# Side-chain changes in a minibinder against mouse Reg4

The target was mouse regenerating islet-derived protein 4 (Reg4), a member of the C-type lectin family. The site spanned a helical face, neighbouring strands and loops, with many aromatic and basic residues. All structures and binding effects described here were computed, not measured.

Target sequence: DILRPSCAPGWFYYRSHCYGYFRKLRNWSHAELECQSYGNGSHLASVLNQKEASVISKYITGYQRNLPVWIGLHDPQKKQLWQWTDGSTNLYRRWNPRTKSEARHCAEMNPKDKFLTWNKNGCANRQHFLCKYKT

Starting 64-residue binder: LDDDDDFDDDDDDDDAGRSGAPLSPAQALRLMLMMFEEMMGNGETAEEFLEFLALNRDIFFPDQ

Predicted structure:
């Protein structure tokens, strides 16, 4: 017990973080508020390096749902100045090169690339979402 | 009637923060094998993978 980090029930542990994958449809802002409501400083997930991205990819793929997933990257000033809602200043980016930018200020993981690249999308669209917190 | 039988969850979902439905034993095994392959490919050790499984026991070894 004392050697096992505690994640909320059904949340996935990896390298000092817990991840919650929610197959409910929320616009970006409601998804962020729902992540925050779970406590522990949870937000829509940042994805900060390739190893993390690859493990998240397999975790989501294991549920065999092939639909987009909101992450915590967004452009609140609508000037293509993308930032992580959890406050991370990390510059890891994996934009799908075919993603379109006009009127799209929130980021989702792209199921067509096994969730390894991200698309820009309108923040009002309803998507599944991923929450993350540090243990 | 319209096309609202697409099985999306409306805002009346109130599952007190529980992530994901439990995986079936077959799904859990498949995820375990995919995760093993991925973590070995990332250069993580077999010992790190076994610890990862233990830390995620409720996902990979759901209660019967």
């Amino acid at each position: 017990d004392i050697l096992r980090p505690s994640c909320a029930p059904g949340w996935f542990y990896y390298r000092s973080h817990c991840y919650g994958y929610f197959r409910k449809l929320r616009n970006w802002s409601h998804a962020e508020l729902e992540c925050q409501s779970y406590g522990n400083g949870s937000h829509l997930a940042s994805v900060l390096n390739q190893k993390e991205a690859s493990v998240i990819s397999k975790y989501i793929t294991g549920y065999q749902r092939n639909l987009p997933v909101w992450i915590g990257l967004h452009d609140p000033q609508k000037k293509q100045l993308w930032q992580w809602t959890d406050g991370s200043t990390n510059l890891y980016r994996r934009w799908n090169p075919r993603t379109k930018s006009e009127a799209r200020h929130c980021a989702e993981m792209n199921p067509k690339d096994k969730f390894l690249t991200w698309n820009k999308n309108g923040c009002a669209n309803r998507q599944h979402f991923l929450c993350k917190y540090k243990t | 009637l319209d096309d609202d039988d697409d099985f999306d969850d409306d805002d009346d979902d109130d599952d007190a923060g529980r992530s994901g439905a439990p995986l079936s034993p077959a799904q859990a095994l498949r995820l375990m094998l995919m995760m093993f392959e991925e973590m070995m490919g990332n250069g993580e050790t077999a010992e790190e993978f076994l610890e990862f499984l233990a830390l995620n026991r409720d996902i990979f070894f759901p209660d019967q």

Each design changed the current lead, initially the starting binder, and was compared with it.

## L23Y + E38D + L55A

Binder L23 rested against target Y63, and L55 against target R4, P5 and Y13. Binder E38 hydrogen-bonded to target S54 and formed a salt bridge with K58. The design was predicted to bind worse. D38 kept both polar links but lost its packing, Y23 left the target, and A55 reached only Y13. Reduced packing probably explained the decline.

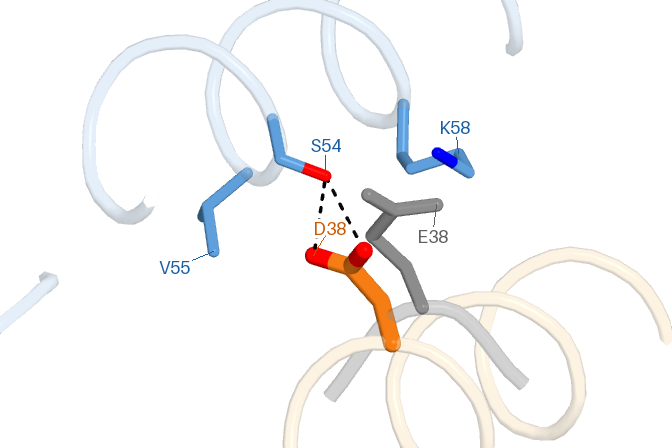
E38D beside target S54, V55 and K58, with the old side chain gray, the new one orange and target residues blue. In every panel, a dashed line is a polar contact in that particular model; the discussion ignores those that don't recur across predictions.

## R18I + E38Q

Binder R18 grazed target P9 and F22, while E38 engaged target S54 and K58. This pair was predicted to be beneficial and became the current lead. I18 remained peripheral. Q38 kept the hydrogen bond and packing without the salt bridge, suggesting that reach mattered more than charge here.

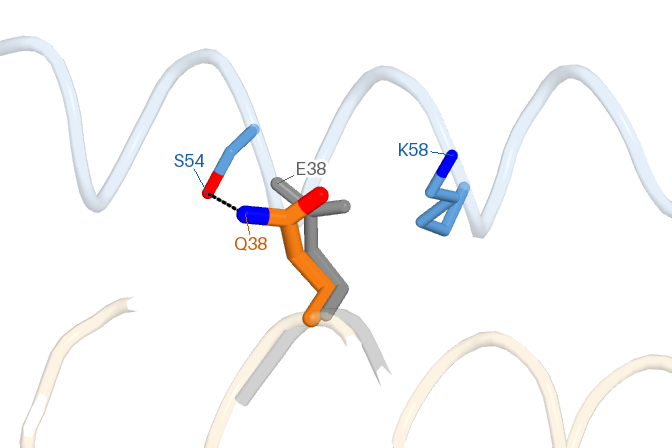
E38Q with target S54 and K58.

## D4F + I18R

Binder D4 had no lasting contact, and I18 brushed target P9 and F22. The changes were predicted to be neutral and were not kept. F4 stayed clear, while R18 lay against target P9. Since restoring arginine cost nothing apparent, E38Q was the likelier source of the preceding gain.

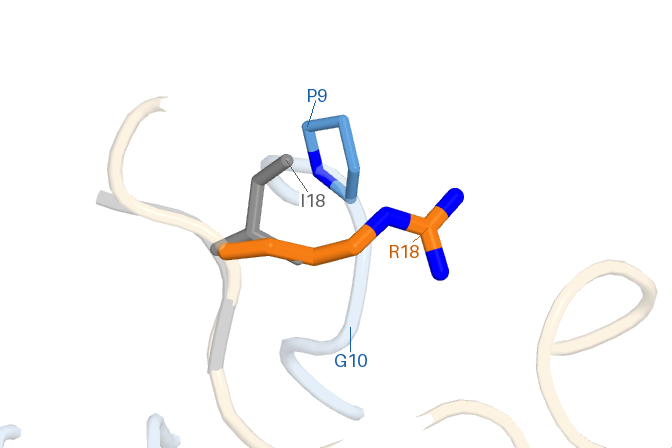
I18R near target P9 and G10.

## M35W + I59W

Binder M35 nestled against target V55, K58 and Y59, and I59 against target F12. The prediction was strongly deleterious. Both tryptophans retained those neighbours, but the binder moved and its S19 lost contacts. The bulky rings may have crowded the interface.

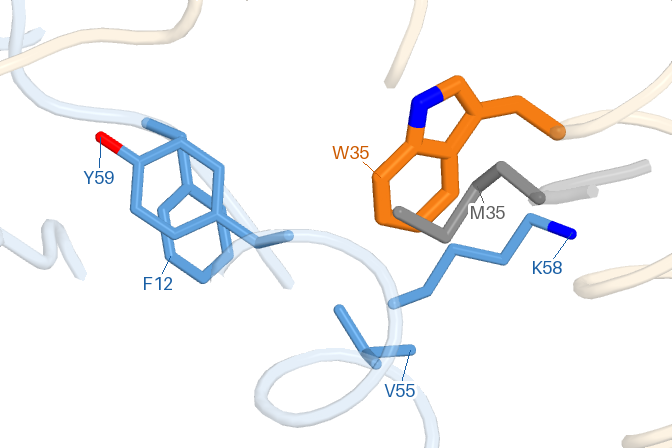
M35W among target F12, V55, K58 and Y59.

## G17E + D58Q

Binder G17 lightly touched target W11, F22 and Y38, while D58 had no persistent partner. Predicted binding was essentially unchanged. E17 only skimmed target F22 and Q58 stayed free, consistent with peripheral roles.

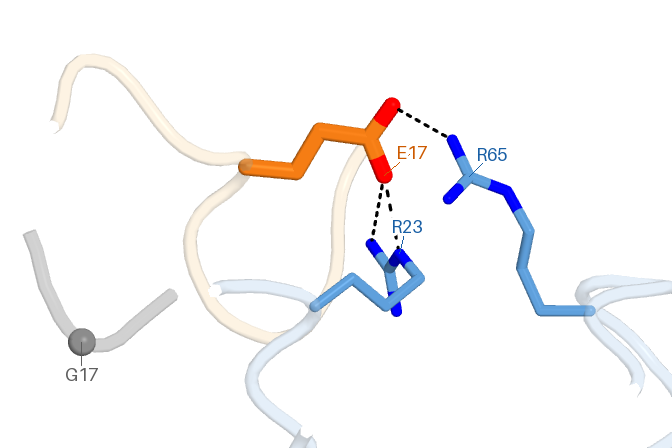
G17E near target R23 and R65, with the old binder overlaid on the new pose.

## D8N + D13F

Binder D8 made no stable contact, and D13 grazed target K24. Replacing both was predicted to be neutral. N8 and F13 merely brushed target R26 and R23, respectively, so neither acidic charge seemed necessary.

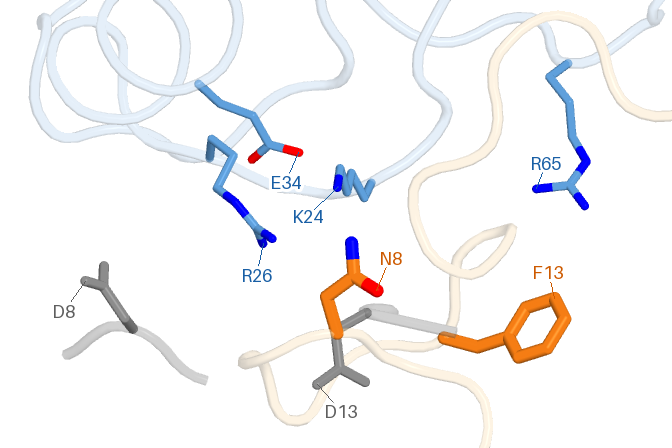
D13F and D8N with target K24, R26, E34 and R65, the old binder overlaid on the new pose.

## F7Y + G17F + S19A

Binder F7 was unengaged and G17 marginal. S19 hydrogen-bonded to the target G10 backbone and lay against W11, G20, Y21 and F22. The design was predicted to bind about equally well. A19 kept similar packing without the hydrogen bond, and neither new aromatic ring found a firm partner.

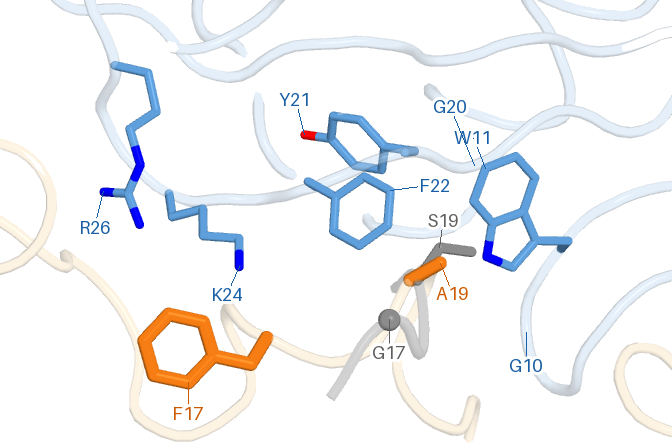
S19A and G17F with target G10, W11, G20, Y21, F22, K24 and R26.

## D15N + L55D + I59A

Binder D15 skimmed target K24, while L55 and I59 leaned on target Y13 and F12, respectively. These changes were predicted to be deleterious. D55 gained a salt bridge to target R4 and N15 was unengaged, but both A59 and binder F52 lost target F12. Uncovering that ring may have outweighed the new charge pair.

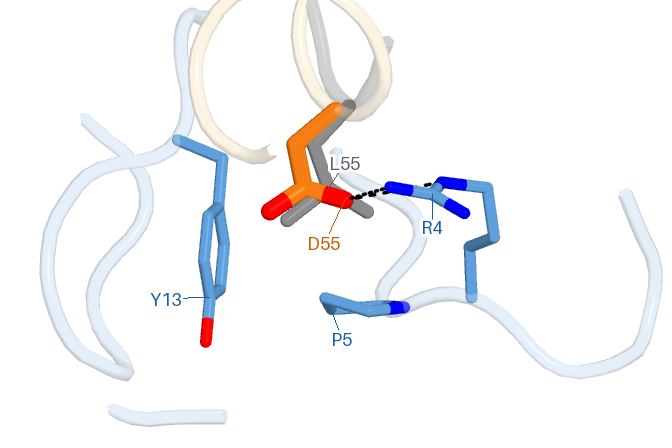
L55D with target R4, P5 and Y13.

## L23A + L31Q

Binder L23 and L31 contacted target Y63 and Y59, respectively. Much worse binding was predicted. A23 lost its contact and Q31 only grazed the tyrosines. New polar links elsewhere apparently could not replace leucine packing against these rings.

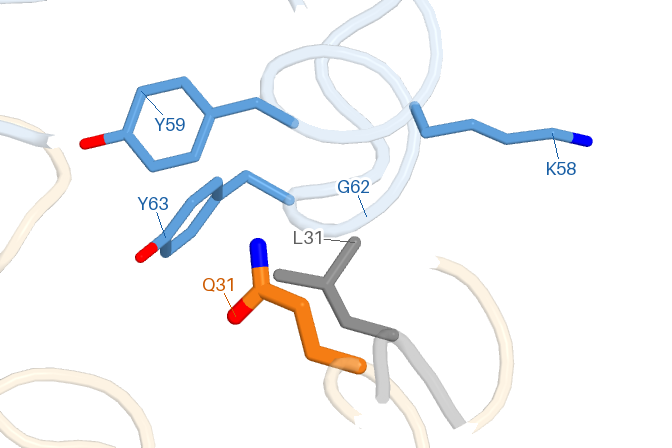
L31Q beside target K58, Y59, G62 and Y63.

## L23Q + N56Q

Binder L23 met target Y63, and N56 lay against target Y13, hydrogen-bonding to its backbone. The pair was predicted to be highly deleterious. Q56 preserved its contacts, but Q23 disengaged and the binder settled differently. Either the lost leucine or the longer amide could have been responsible.

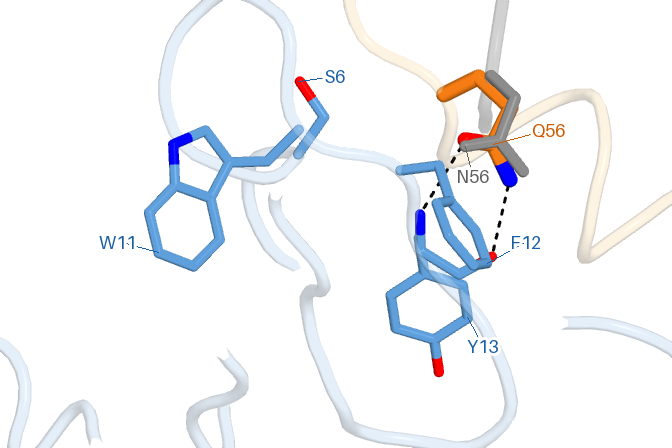
N56Q with target S6, W11, F12 and Y13.

## L23Y + Q38M

Binder L23 touched target Y63, while Q38 hydrogen-bonded to target S54 and lay along K58. The design was predicted to bind far worse. Y23 contacted target G62, Y63 and the Y59 backbone, but both M38 and binder N42 lost their hydrogen bonds to target S54. That loss was a plausible cause, though the tyrosine may have contributed.

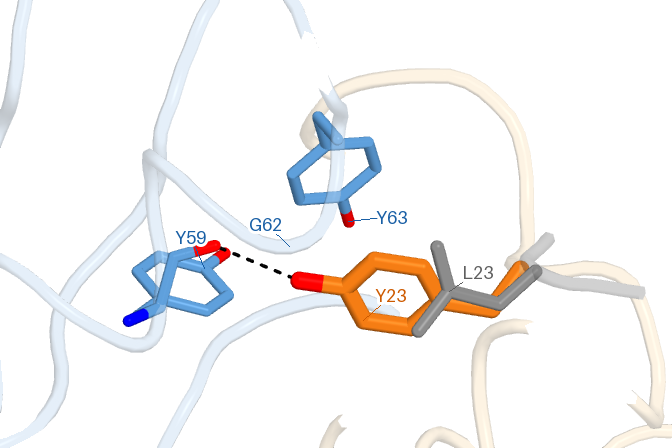
L23Y with target Y59, G62 and Y63.

## E44Y + F52V

Binder E44 hydrogen-bonded to target Y14 and paired with R15, while F52 covered target F12 and Y14. A large deleterious effect was predicted. No reliable binding arrangement emerged, so the new contacts could not be interpreted.

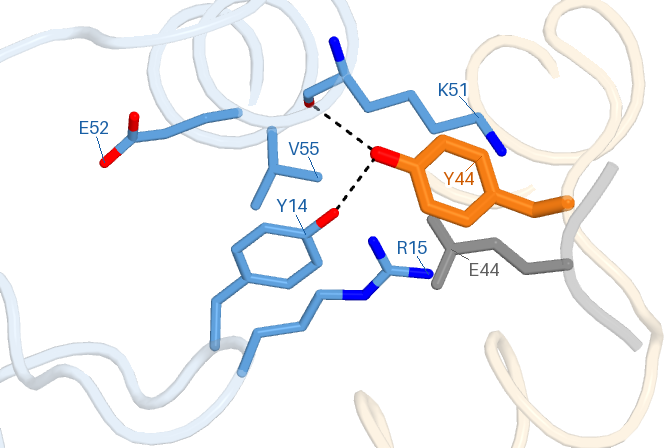
E44Y with target Y14, R15, K51, E52 and V55.

## D8T + E44I

Binder D8 was free, whereas E44 held target Y14 and R15. Predicted binding was worse. T8 remained free, and I44 only brushed R15. Since position 8 had tolerated a change, losing the glutamate's hydrogen bond and salt bridge was the likely cause.

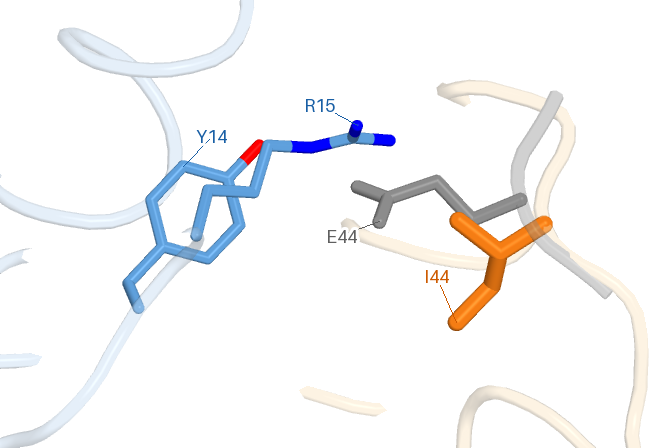
E44I beside target Y14 and R15.

## D12E + M39V + E44Q

Binder D12 grazed target L25, M39 grazed target Y14 and V55, and E44 engaged target Y14 and R15. Together the changes were predicted to be strongly deleterious. None of the new residues held a contact. Even the similarly shaped glutamine did not stand in for E44, suggesting a need for charge, although the other changes confounded this.

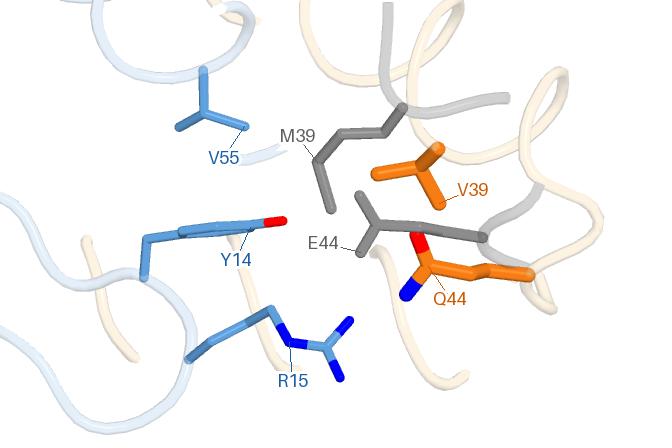
E44Q and M39V with target Y14, R15 and V55.

## D8E + S19R + L55N

Binder D8 lacked a partner, S19 sat against target G10, W11 and G20 to F22, and L55 touched target Y13. The predicted effect was neutral. E8 stayed free, N55 retained Y13, and R19 lost the serine's contacts. A new salt bridge from binder E48 to target R15 may have compensated.

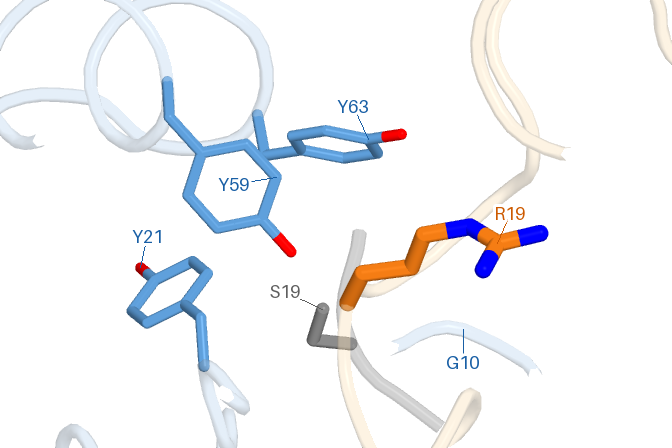
S19R with target G10, Y21, Y59 and Y63, the old binder overlaid on the new pose.

## D8S + S19A

Binder D8 was unengaged, and S19 hydrogen-bonded to the target G10 backbone. This design was predicted to bind comparably. S8 skimmed target R126, and A19 again kept similar packing, indicating that the serine hydroxyl was probably dispensable.

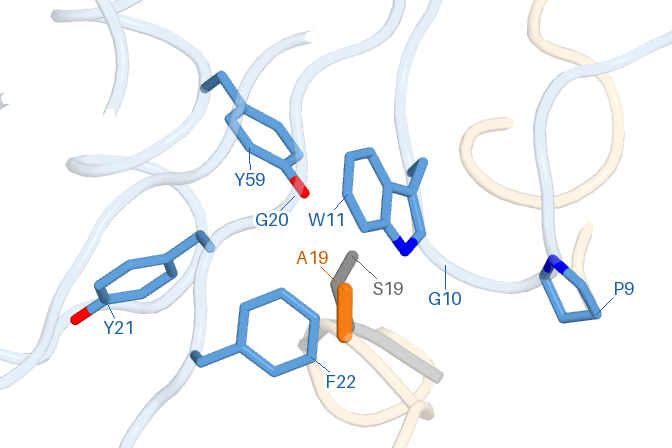
S19A among target P9, G10, W11, G20, Y21, F22 and Y59.

## D4F + G20V + F52V

Binder D4 was free, G20 shared a backbone hydrogen bond with target Y21, and F52 covered target F12 and Y14. The combination was predicted to be beneficial and became the current lead. V20 kept the backbone bond and added packing against target Y21, R23 and Y63, the likeliest source of the gain, though it was not tested alone. F4 stayed free, V52 retained F12, and binder E48 paired with target R15. Tolerance of F52V here pointed to E44Y as the earlier problem.

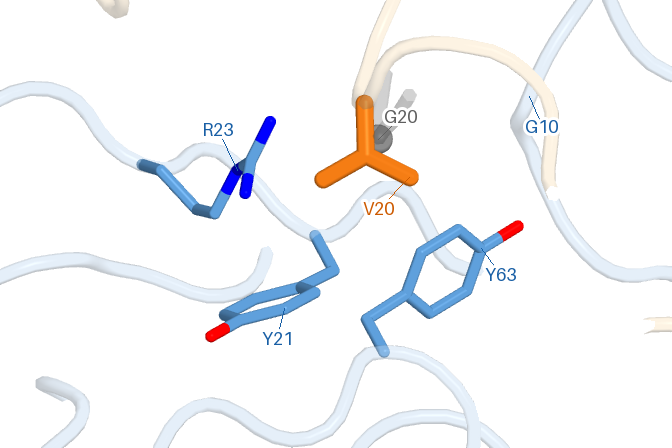
G20V with target G10, Y21, R23 and Y63.

## The resulting binder and the target's preferences

The best design carried D4F, R18I, G20V, E38Q and F52V. It was predicted to bind far better than the start, with a confidently modelled interface.

Final sequence: LDDFDDFDDDDDDDDAGISVAPLSPAQALRLMLMMFEQMMGNGETAEEFLEVLALNRDIFFPDQ

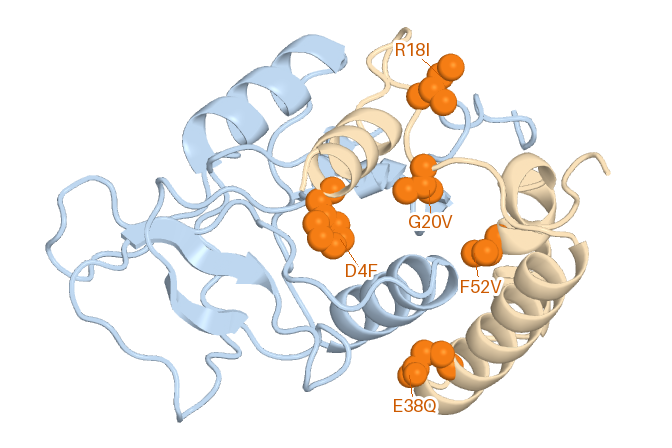
The final complex, with the target pale blue, the binder pale orange and side chains differing from the start as orange spheres.

The predictions favored moderately sized nonpolar side chains against the target's aromatic patches: binder V20, L23 and L31 around target Y21, Y63 and Y59, M35 across target V55 to Y59, and V52 and I59 on target F12. They also favored precise polar partners, namely binder Q38 and N42 at target S54, E44 at target Y14 and R15, and N56 at the target Y13 backbone. Most of these preferences were inferred from combined changes.

Every design replacing binder L23 or E44 was predicted to bind worse, as were those with paired tryptophans at 35 and 59, alanine at 59, or aspartate or methionine at 38. Binder positions 4, 8, 13, 17 to 19 and 58 appeared tolerant, and extra salt bridges did not reliably make up for lost packing.